Student: The target's only cysteine sits at the edge of a largely helical site. What are the two proteins?

Tutor: The target is a bacterial transcriptional activator domain-containing protein from Paenibacillus sp. PCH8, and the binder is a 66-residue minibinder with two helices joined by a loop. The structures, and every verdict on whether binding rises, falls or holds, are computed rather than measured.

Student: The target sequence is: MEEISKVYLEECQPEQAEVIIKEALQLLDQQDEGMLRAKLYRLLGIVFHEKNNRNEGYYFLRMSHDLLKRIYANREANISHQLLLLSLQDRKMNYEDYKSFIK

The starting binder, our first reference, is: MISKKKFRKIARKVIPKSIKSLRELLKLMRAPEKSGKKPKFSKDQKEAMQKVSDNMDDAIEKLLKA

Modelled complex:
């Protein structure tokens, strides 16, 4: 029973995820500027990376990291940073982009 | 040098869990919005949002260590 629903979720996750995350970001707009928004950016970055939209994936992972640093959430910023490093290794991004990110 | 496989592994674990939790959260958020004046998150709704976030982070941290 539940196994059938699980299969459908795995097959459609990235495109459905993008829609759902964007809707959640819209609803959060005025209420929660910090932690959850940054984590939704993180998730959106992961989703775009899976859709082969790696430049946008990098962008949202960077937004997540930058926001978490601004609110002094260093533990959470490190999670987004580690994902960004993995994304950079996957794409062989320019060293200058990397340096500017970690400052 | 297998960071591409590791990133994909993280995504395959995290996205399904996060989507499931986000759908539940969105159902709670939409219901009050329809009748209310401003979108006001109850303490329970904020806790549900935090729980979604925490579940996502736990999965990512475990996979990053692996």
């Amino acid at each position: 029973m539940e196994e059938i629903s699980k299969v459908y979720l795995e097959e459609c996750q990235p495109e459905q995820a993008e829609v759902i995350i964007k809707e959640a970001l819209q609803l959060l707009d005025q209420q929660d500027e910090g932690m959850l928004r940054a984590k939704l950016y993180r998730l959106l970055g992961i989703v775009f990376h899976e859709k082969n939209n790696r430049n946008e994936g990098y962008y949202f992972l960077r937004m997540s990291h930058d926001l978490l640093k601004r609110i002094y959430a260093n533990r959470e910023a490190n999670i987004s940073h580690q994902l960004l490093l993995l994304s950079l290794q996957d794409r062989k991004m320019n060293y200058e982009d990397y340096k500017s990110f970690i400052k | 040098m297998i960071s591409k496989k590791k990133f994909r592994k993280i995504a395959r674990k995290v996205i399904p869990k996060s989507i499931k939790s986000l759908r539940e959260l969105l159902k709670l958020m939409r219901a009050p919005e329809k009748s209310g004046k401003k979108p006001k998150f109850s303490k329970d709704q904020k806790e549900a949002m935090q729980k979604v976030s925490d579940n996502m982070d736990d999965a990512i941290e475990k996979l990053l260590k692996a």

The first mutant edits the binder with Arg23Ser and Lys40Tyr. Arg23, in the first helix, hydrogen-bonds to target Gln16 and rests on Ile20, while loop residue Lys40 has no stable partner. Would swapping the reference for this mutant improve our hit?

Tutor: No, it is predicted to be a lateral change, so the reference stays. Ser23 loses the hydrogen bond and only grazes Ile20, and Tyr40 finds no partner. Arginine's contacts seem dispensable here.

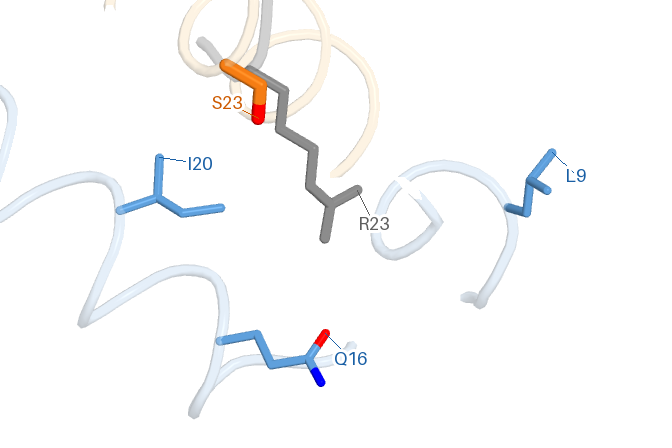
Arg23Ser near target Gln16 and Ile20, with the old side chain gray, the new one orange and target residues blue. These views use one predicted model apiece and draw its polar contacts as dashes; some don't hold up in repeat predictions, and the text doesn't count them.

Student: Take Pro16Arg with Ile19Leu, both in the first helix. Pro16 brushes target Gln13, and Ile19 lies against Ala17. Would the complex be more or less stable?

Tutor: About equally stable in the model, and neither edit is kept. Arg16 settles against Gln13 and Leu19 adds target Ile20, but binder Phe7 and Ile10 lose some packing, which may cancel the gain.

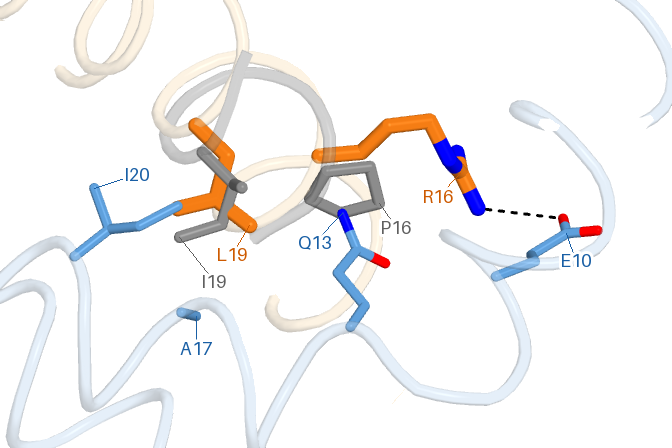
Ile19Leu and Pro16Arg beside target Gln13, Ala17 and Ile20.

Student: Are Val14Pro and Lys40Arg deleterious to binding? Val14, in the middle of the first helix, skims target Leu43, and Lys40 is unengaged.

Tutor: Yes, they are predicted to be deleterious, and the reference stands. No reliable binding arrangement emerges. Proline lacks the amide hydrogen a helix needs, making it the likelier cause, though the edits are not separated.

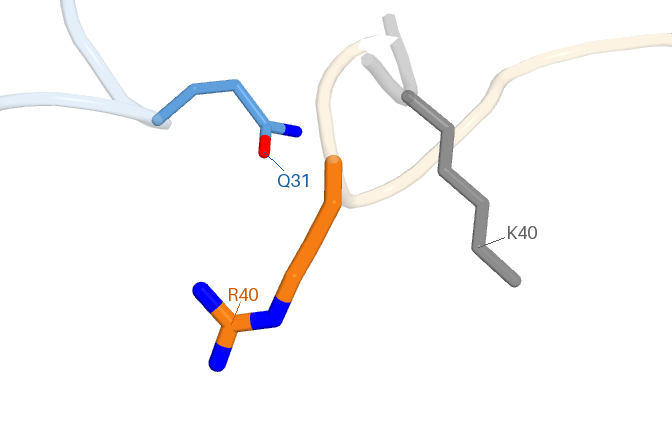
Lys40Arg laid onto the reference's pose, near target Gln31.

Student: What about Ala11Tyr with Glu33Lys? Ala11, in the first helix, touches target Glu50, and Glu33 in the loop holds nothing. Would this swap improve our hit?

Tutor: Yes, a large predicted improvement, and it becomes the reference. Tyr11 hydrogen-bonds to the backbone of target Cys12 and packs against Pro14, Ile46, Val47 and Glu50. Its ring plausibly fills space that alanine leaves empty. Lys33 makes no lasting contact, though its charge could contribute.

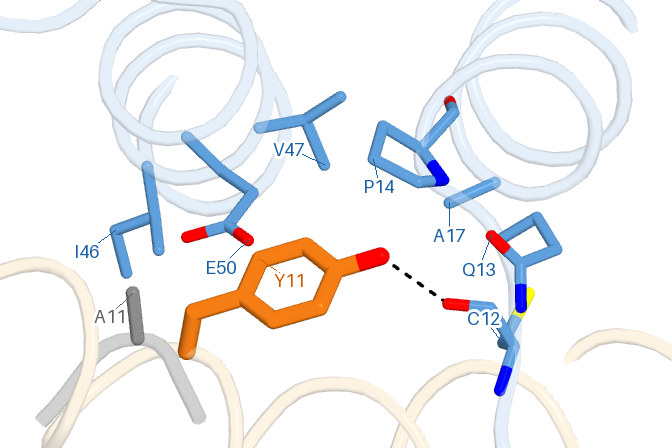
Ala11Tyr among target Cys12, Pro14, Ile46, Val47 and Glu50.

Student: In this reference, Met1 at the binder's tip leans on target Asp90, and Ile19 meets Ala17, Ile20 and Ile21. With Met1Asp and Ile19Val, is the complex more or less stable?

Tutor: The prediction is about equal stability, so we keep the reference. Asp1 forms a salt bridge with target Arg54 but sits near the like-charged Asp90, perhaps an even trade. The shorter Val19 gives up Ile21.

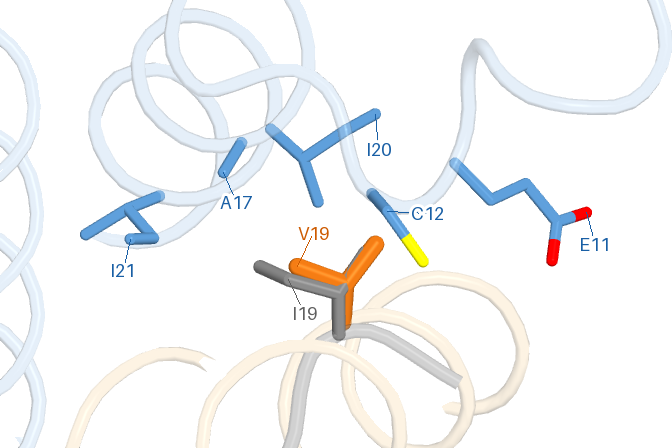
Ile19Val facing target Ala17, Ile20 and Ile21.

Student: Consider Tyr11Arg with Phe41Tyr. Tyr11 bridges target Cys12 and the Ile46 patch, and Phe41 in the loop rests on Leu28 and Gln31. Is the pair deleterious?

Tutor: Yes, the model finds it deleterious, and it is dropped. Arg11 loses Cys12 but forms a salt bridge with target Glu50 and packs on Ile46 and His49. Tyr41 leaves its old partners for target Glu33 and a hydrogen bond to the Asp29 backbone. This mutant alone cannot tell us which shift is costly.

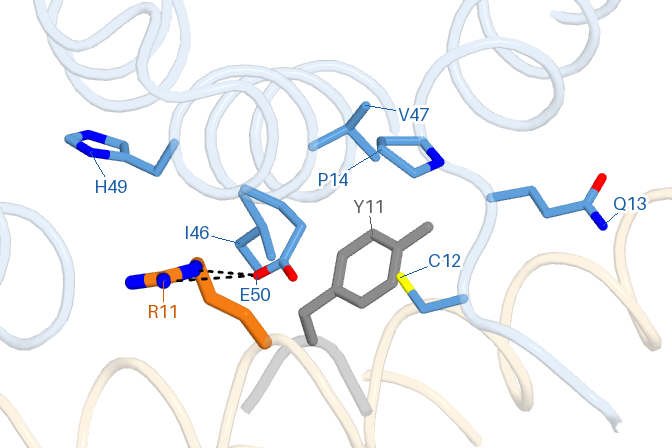
Tyr11Arg beside target Cys12, Ile46, His49 and Glu50.

Student: Phe7, in the first helix, nestles among target His49, Leu61, Leu83, Leu86 and Ser87. Asp58, in the second, pairs with target Arg75. Would Phe7Leu with Asp58Asn improve on the reference?

Tutor: No, the computed result is a sideways move, and it is not kept. Leu7 retains only His49 and Leu86, and neutral Asn58 loses the salt bridge. The contacts don't explain why this costs so little.

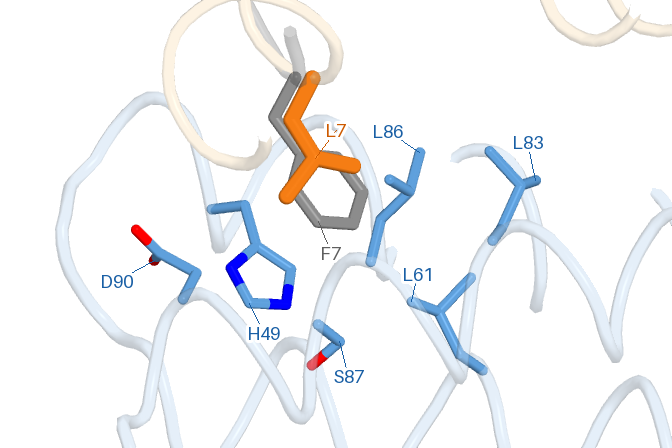
Phe7Leu among target His49, Leu61, Leu83 and Leu86.

Student: Suppose Tyr11Gln and Pro39Glu go in. Tyr11 has its bond to target Cys12, and the backbone of loop residue Pro39 hydrogen-bonds to Gln31. More stable or less?

Tutor: Modelled stability is about the same, leaving the reference in place. Gln11 loses Cys12 but packs on target Ile46, His49 and Glu50, while Glu39 hardly reaches Gln31. A long polar side chain can apparently stand in for the ring.

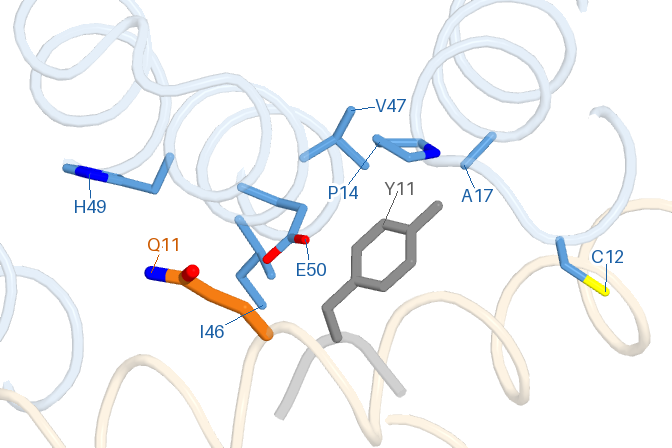
Tyr11Gln near target Cys12, Ile46, His49 and Glu50.

Student: Would Phe7Val with Met56Phe be deleterious? Phe7 occupies the pocket by target His49 and Leu86, and Met56, in the second helix, lies along Lys39, Arg42 and Leu43.

Tutor: Yes, severely so in the prediction, and we discard it. The model cannot place the binder with confidence. Valine may be too short for the pocket and is a poor helix former, or the rigid Phe56 may crowd the interface.

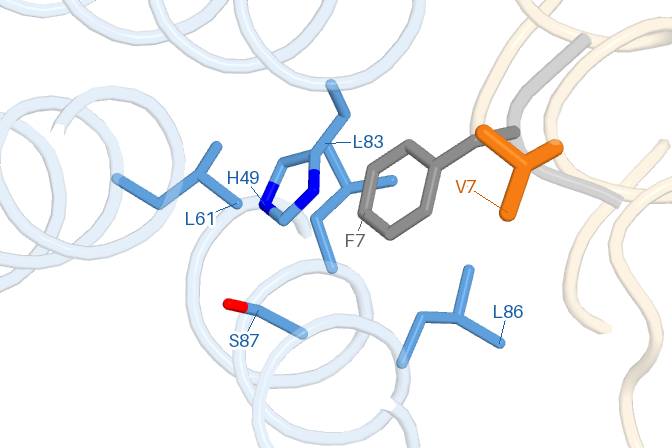
Phe7Val at target His49, Leu61, Leu83 and Leu86.

Student: Now Tyr11Arg comes with Lys38Arg. Tyr11 still spans target Cys12 and Ile46, and Lys38 in the loop grazes Gln30. Would swapping improve our hit?

Tutor: Yes, it is a predicted improvement, and both edits enter the reference. Arg11 again pairs with target Glu50, as does binder Arg12, while Arg38 has no fixed partner. Positive charge seems to suit that glutamate. It also suggests that Phe41Tyr was the liability in the earlier Arg11 mutant, although Arg38 may be helping here.

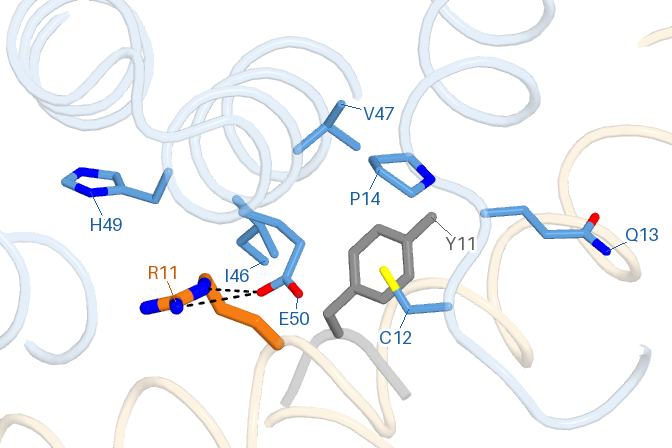
Tyr11Arg next to target Ile46, His49 and Glu50.

Student: Phe7 now touches target His49, Leu86, Ser87 and Asp90. Phe41 packs on target Leu28, Gln31 and Glu33, with a backbone bond to Gln31. What do Phe7Leu and Phe41Leu do to the complex's stability?

Tutor: It is predicted to be far less stable, with no dependable pose, so the reference holds. Leu7 was tolerated before, which points toward the loss of the Phe41 ring. But that was alongside Tyr11, and the two leucines may also compound each other.

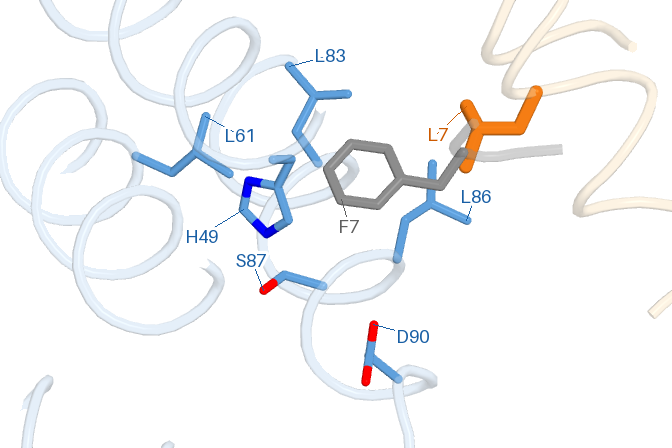
Phe7Leu near target His49, Leu86, Ser87 and Asp90.

Student: Are Met1Ser and Arg11Tyr deleterious? Met1 is currently free, while Arg11 pairs with target Glu50 and lies on Ile46 and His49.

Tutor: No, they are computed to be advantageous, and this is the new reference. The binder shifts, Tyr11 regains target Cys12, Pro14 and Val47, and both Ser1 and binder Ser3 hydrogen-bond to target Asp90. Since tyrosine and arginine each appear in a step forward, their accompanying edits probably matter, and neither is clearly superior.

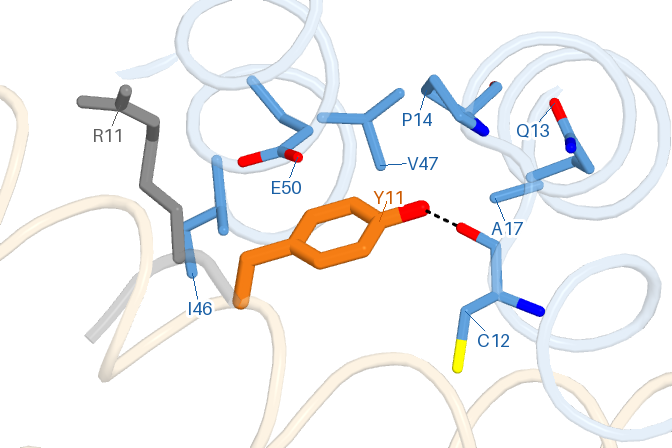
Arg11Tyr among target Cys12, Pro14, Ile46, Val47 and Glu50.

Student: In the second helix, neither Val52 nor Met56 now has a steady hold on the target. Would Val52Ala with Met56Asn give us a better hit?

Tutor: No, the model calls it a lateral change, and the reference remains. Ala52 touches nothing consistently, and Asn56 just brushes target Leu43. These positions seem to contribute little in this pose.

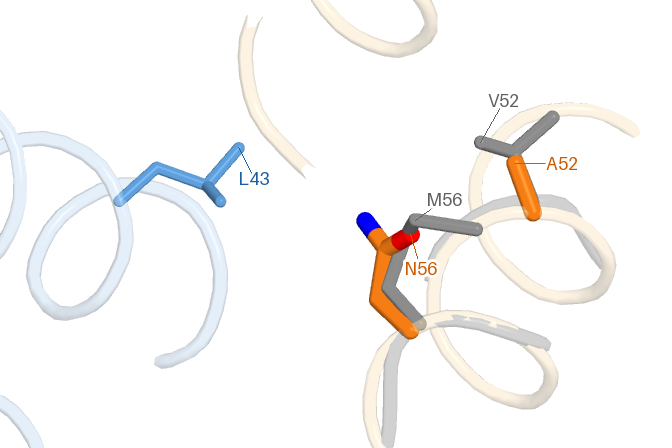
Met56Asn and Val52Ala near target Leu43.

Student: Lys40 now hydrogen-bonds to the backbone of target Gln26 and rests on Leu27. Asp57, in the second helix, pairs with target Lys39 and Arg42, touches Ile79 and lies near Glu76. Would Lys40Phe and Asp57Glu make the complex more or less stable?

Tutor: Less stable, by prediction, so they are left out. Glu57 keeps both salt bridges, still near the like-charged Glu76. Phe40 loses the hydrogen bond and moves to target Gln31, and binder Phe41 comes away from Ala24 and Leu27. The disturbed loop is the likelier cause.

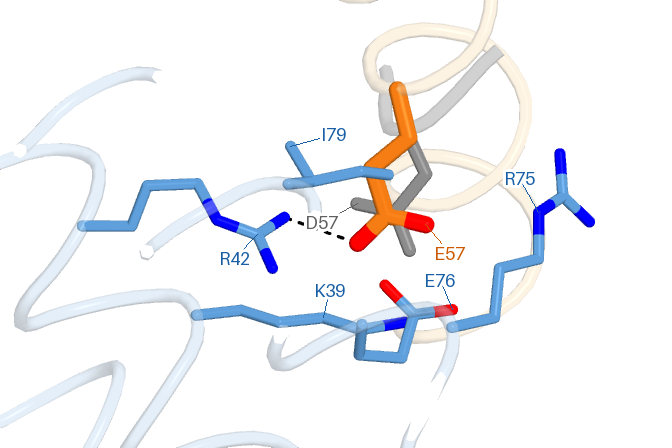
Asp57Glu beside target Lys39, Arg42, Glu76 and Ile79.

Student: Is Met56Asn with Ile60Thr deleterious? Met56 is unengaged, and Ile60, a turn further along, packs against target Ile79 and Leu83.

Tutor: No, the predicted effect is neutral, and the reference is unchanged. Asn56 again skims target Leu43. Thr60 keeps both partners, probably because it shares isoleucine's branched shape.

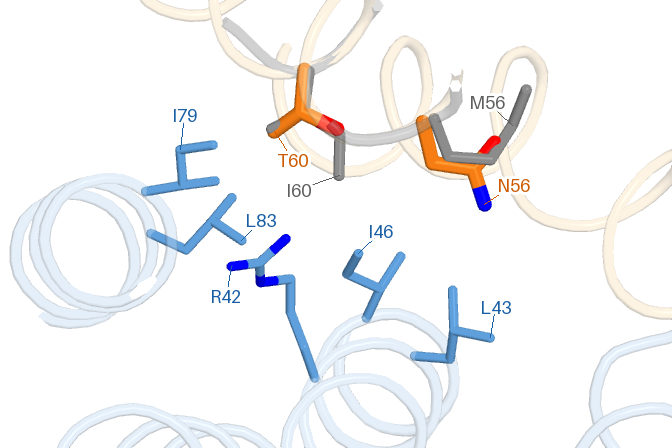
Ile60Thr and Met56Asn facing target Leu43, Ile79 and Leu83.

Student: In the first helix, Lys4 hydrogen-bonds to target Asn52, and Leu26 sits on Ile20, Glu23 and Leu27. Would swapping in Lys4Glu and Leu26Met improve our hit?

Tutor: No, that is a predicted setback, and it is set aside. Glu4 loses the hydrogen bond and brings negative charge toward target Asp90. Met26 trades Ile20 for Ala24, and binder Leu22 also loses Ile20. Either repulsion or looser packing could be responsible.

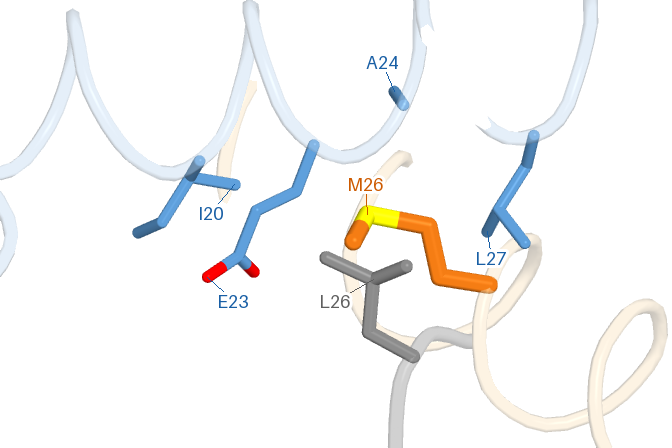
Leu26Met against target Ile20, Glu23, Ala24 and Leu27.

Student: Phe7 sits among target His49, Leu61, Leu83, Leu86 and Ser87, and Tyr11 bonds to the Cys12 backbone while covering Pro14, Ile46, Val47 and Glu50. With Phe7Met and Tyr11Trp, is the complex more or less stable?

Tutor: Much less stable in the model. Met7 gains target Ile46 but loses Leu61 and Ser87. Trp11 spreads onto target Gln13 and Ala17 without the hydrogen bond, while binder Ile10, Ile15 and Ser18 lose packing. Glutamine and arginine manage without that bond, so tryptophan's bulk or the missing Phe7 ring is a better explanation.

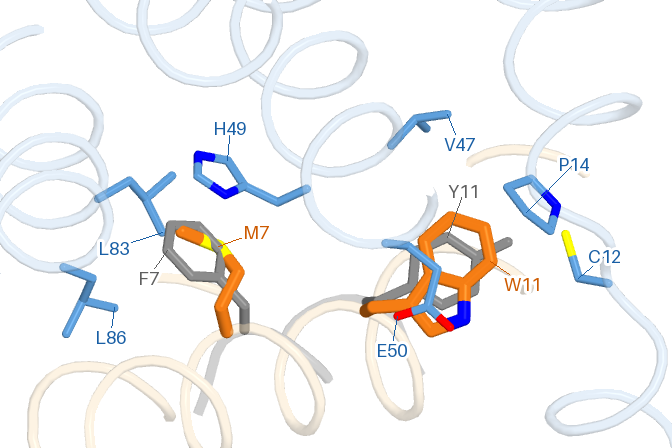
Tyr11Trp and Phe7Met near target Cys12, Pro14, His49, Glu50, Leu83 and Leu86.

Student: Which design is best overall?

Tutor: The current reference, which carries Met1Ser, Ala11Tyr, Glu33Lys and Lys38Arg. It is predicted to bind far better than the start, with a confidently modelled interface. Its sequence is: SISKKKFRKIYRKVIPKSIKSLRELLKLMRAPKKSGKRPKFSKDQKEAMQKVSDNMDDAIEKLLKA

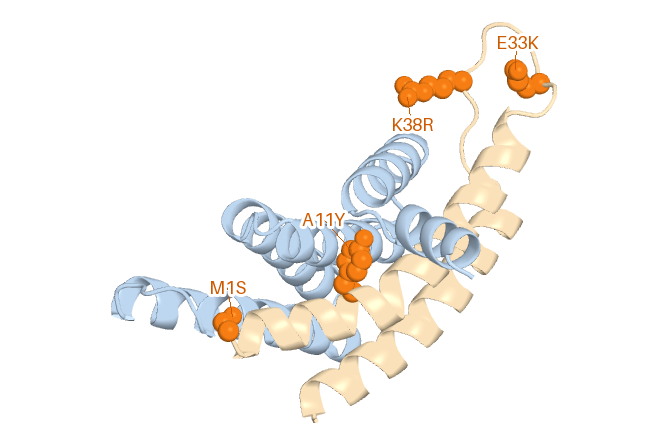
The final complex, with the target pale blue, the binder pale orange and side chains that differ from the start as orange spheres.

Student: So what does this target want from a binder?

Tutor: The predictions favor a long side chain at binder position 11: tyrosine reaching from target Ile46 to the Cys12 backbone, or arginine pairing with Glu50, with glutamine tolerated. They favor phenylalanine at 7, by target His49 and Leu86, and at 41, by Leu27 and Leu28, with hydrophobic residues at 15, 19, 22 and 26 packing in between. The best model also has serines at 1 and 3 bonding to target Asp90, lysines at 4 and 40 donating hydrogen bonds, and aspartate at 57 facing target Lys39 and Arg42. Binder positions 23, 52, 58 and 60 look more forgiving.

The predictions caution against proline within the first helix, valine or methionine at 7, tryptophan at 11, an acid at 4, phenylalanine at 40 or 56, and replacing Phe41. Every mutant carries two edits, so each of these single-position lessons remains an inference.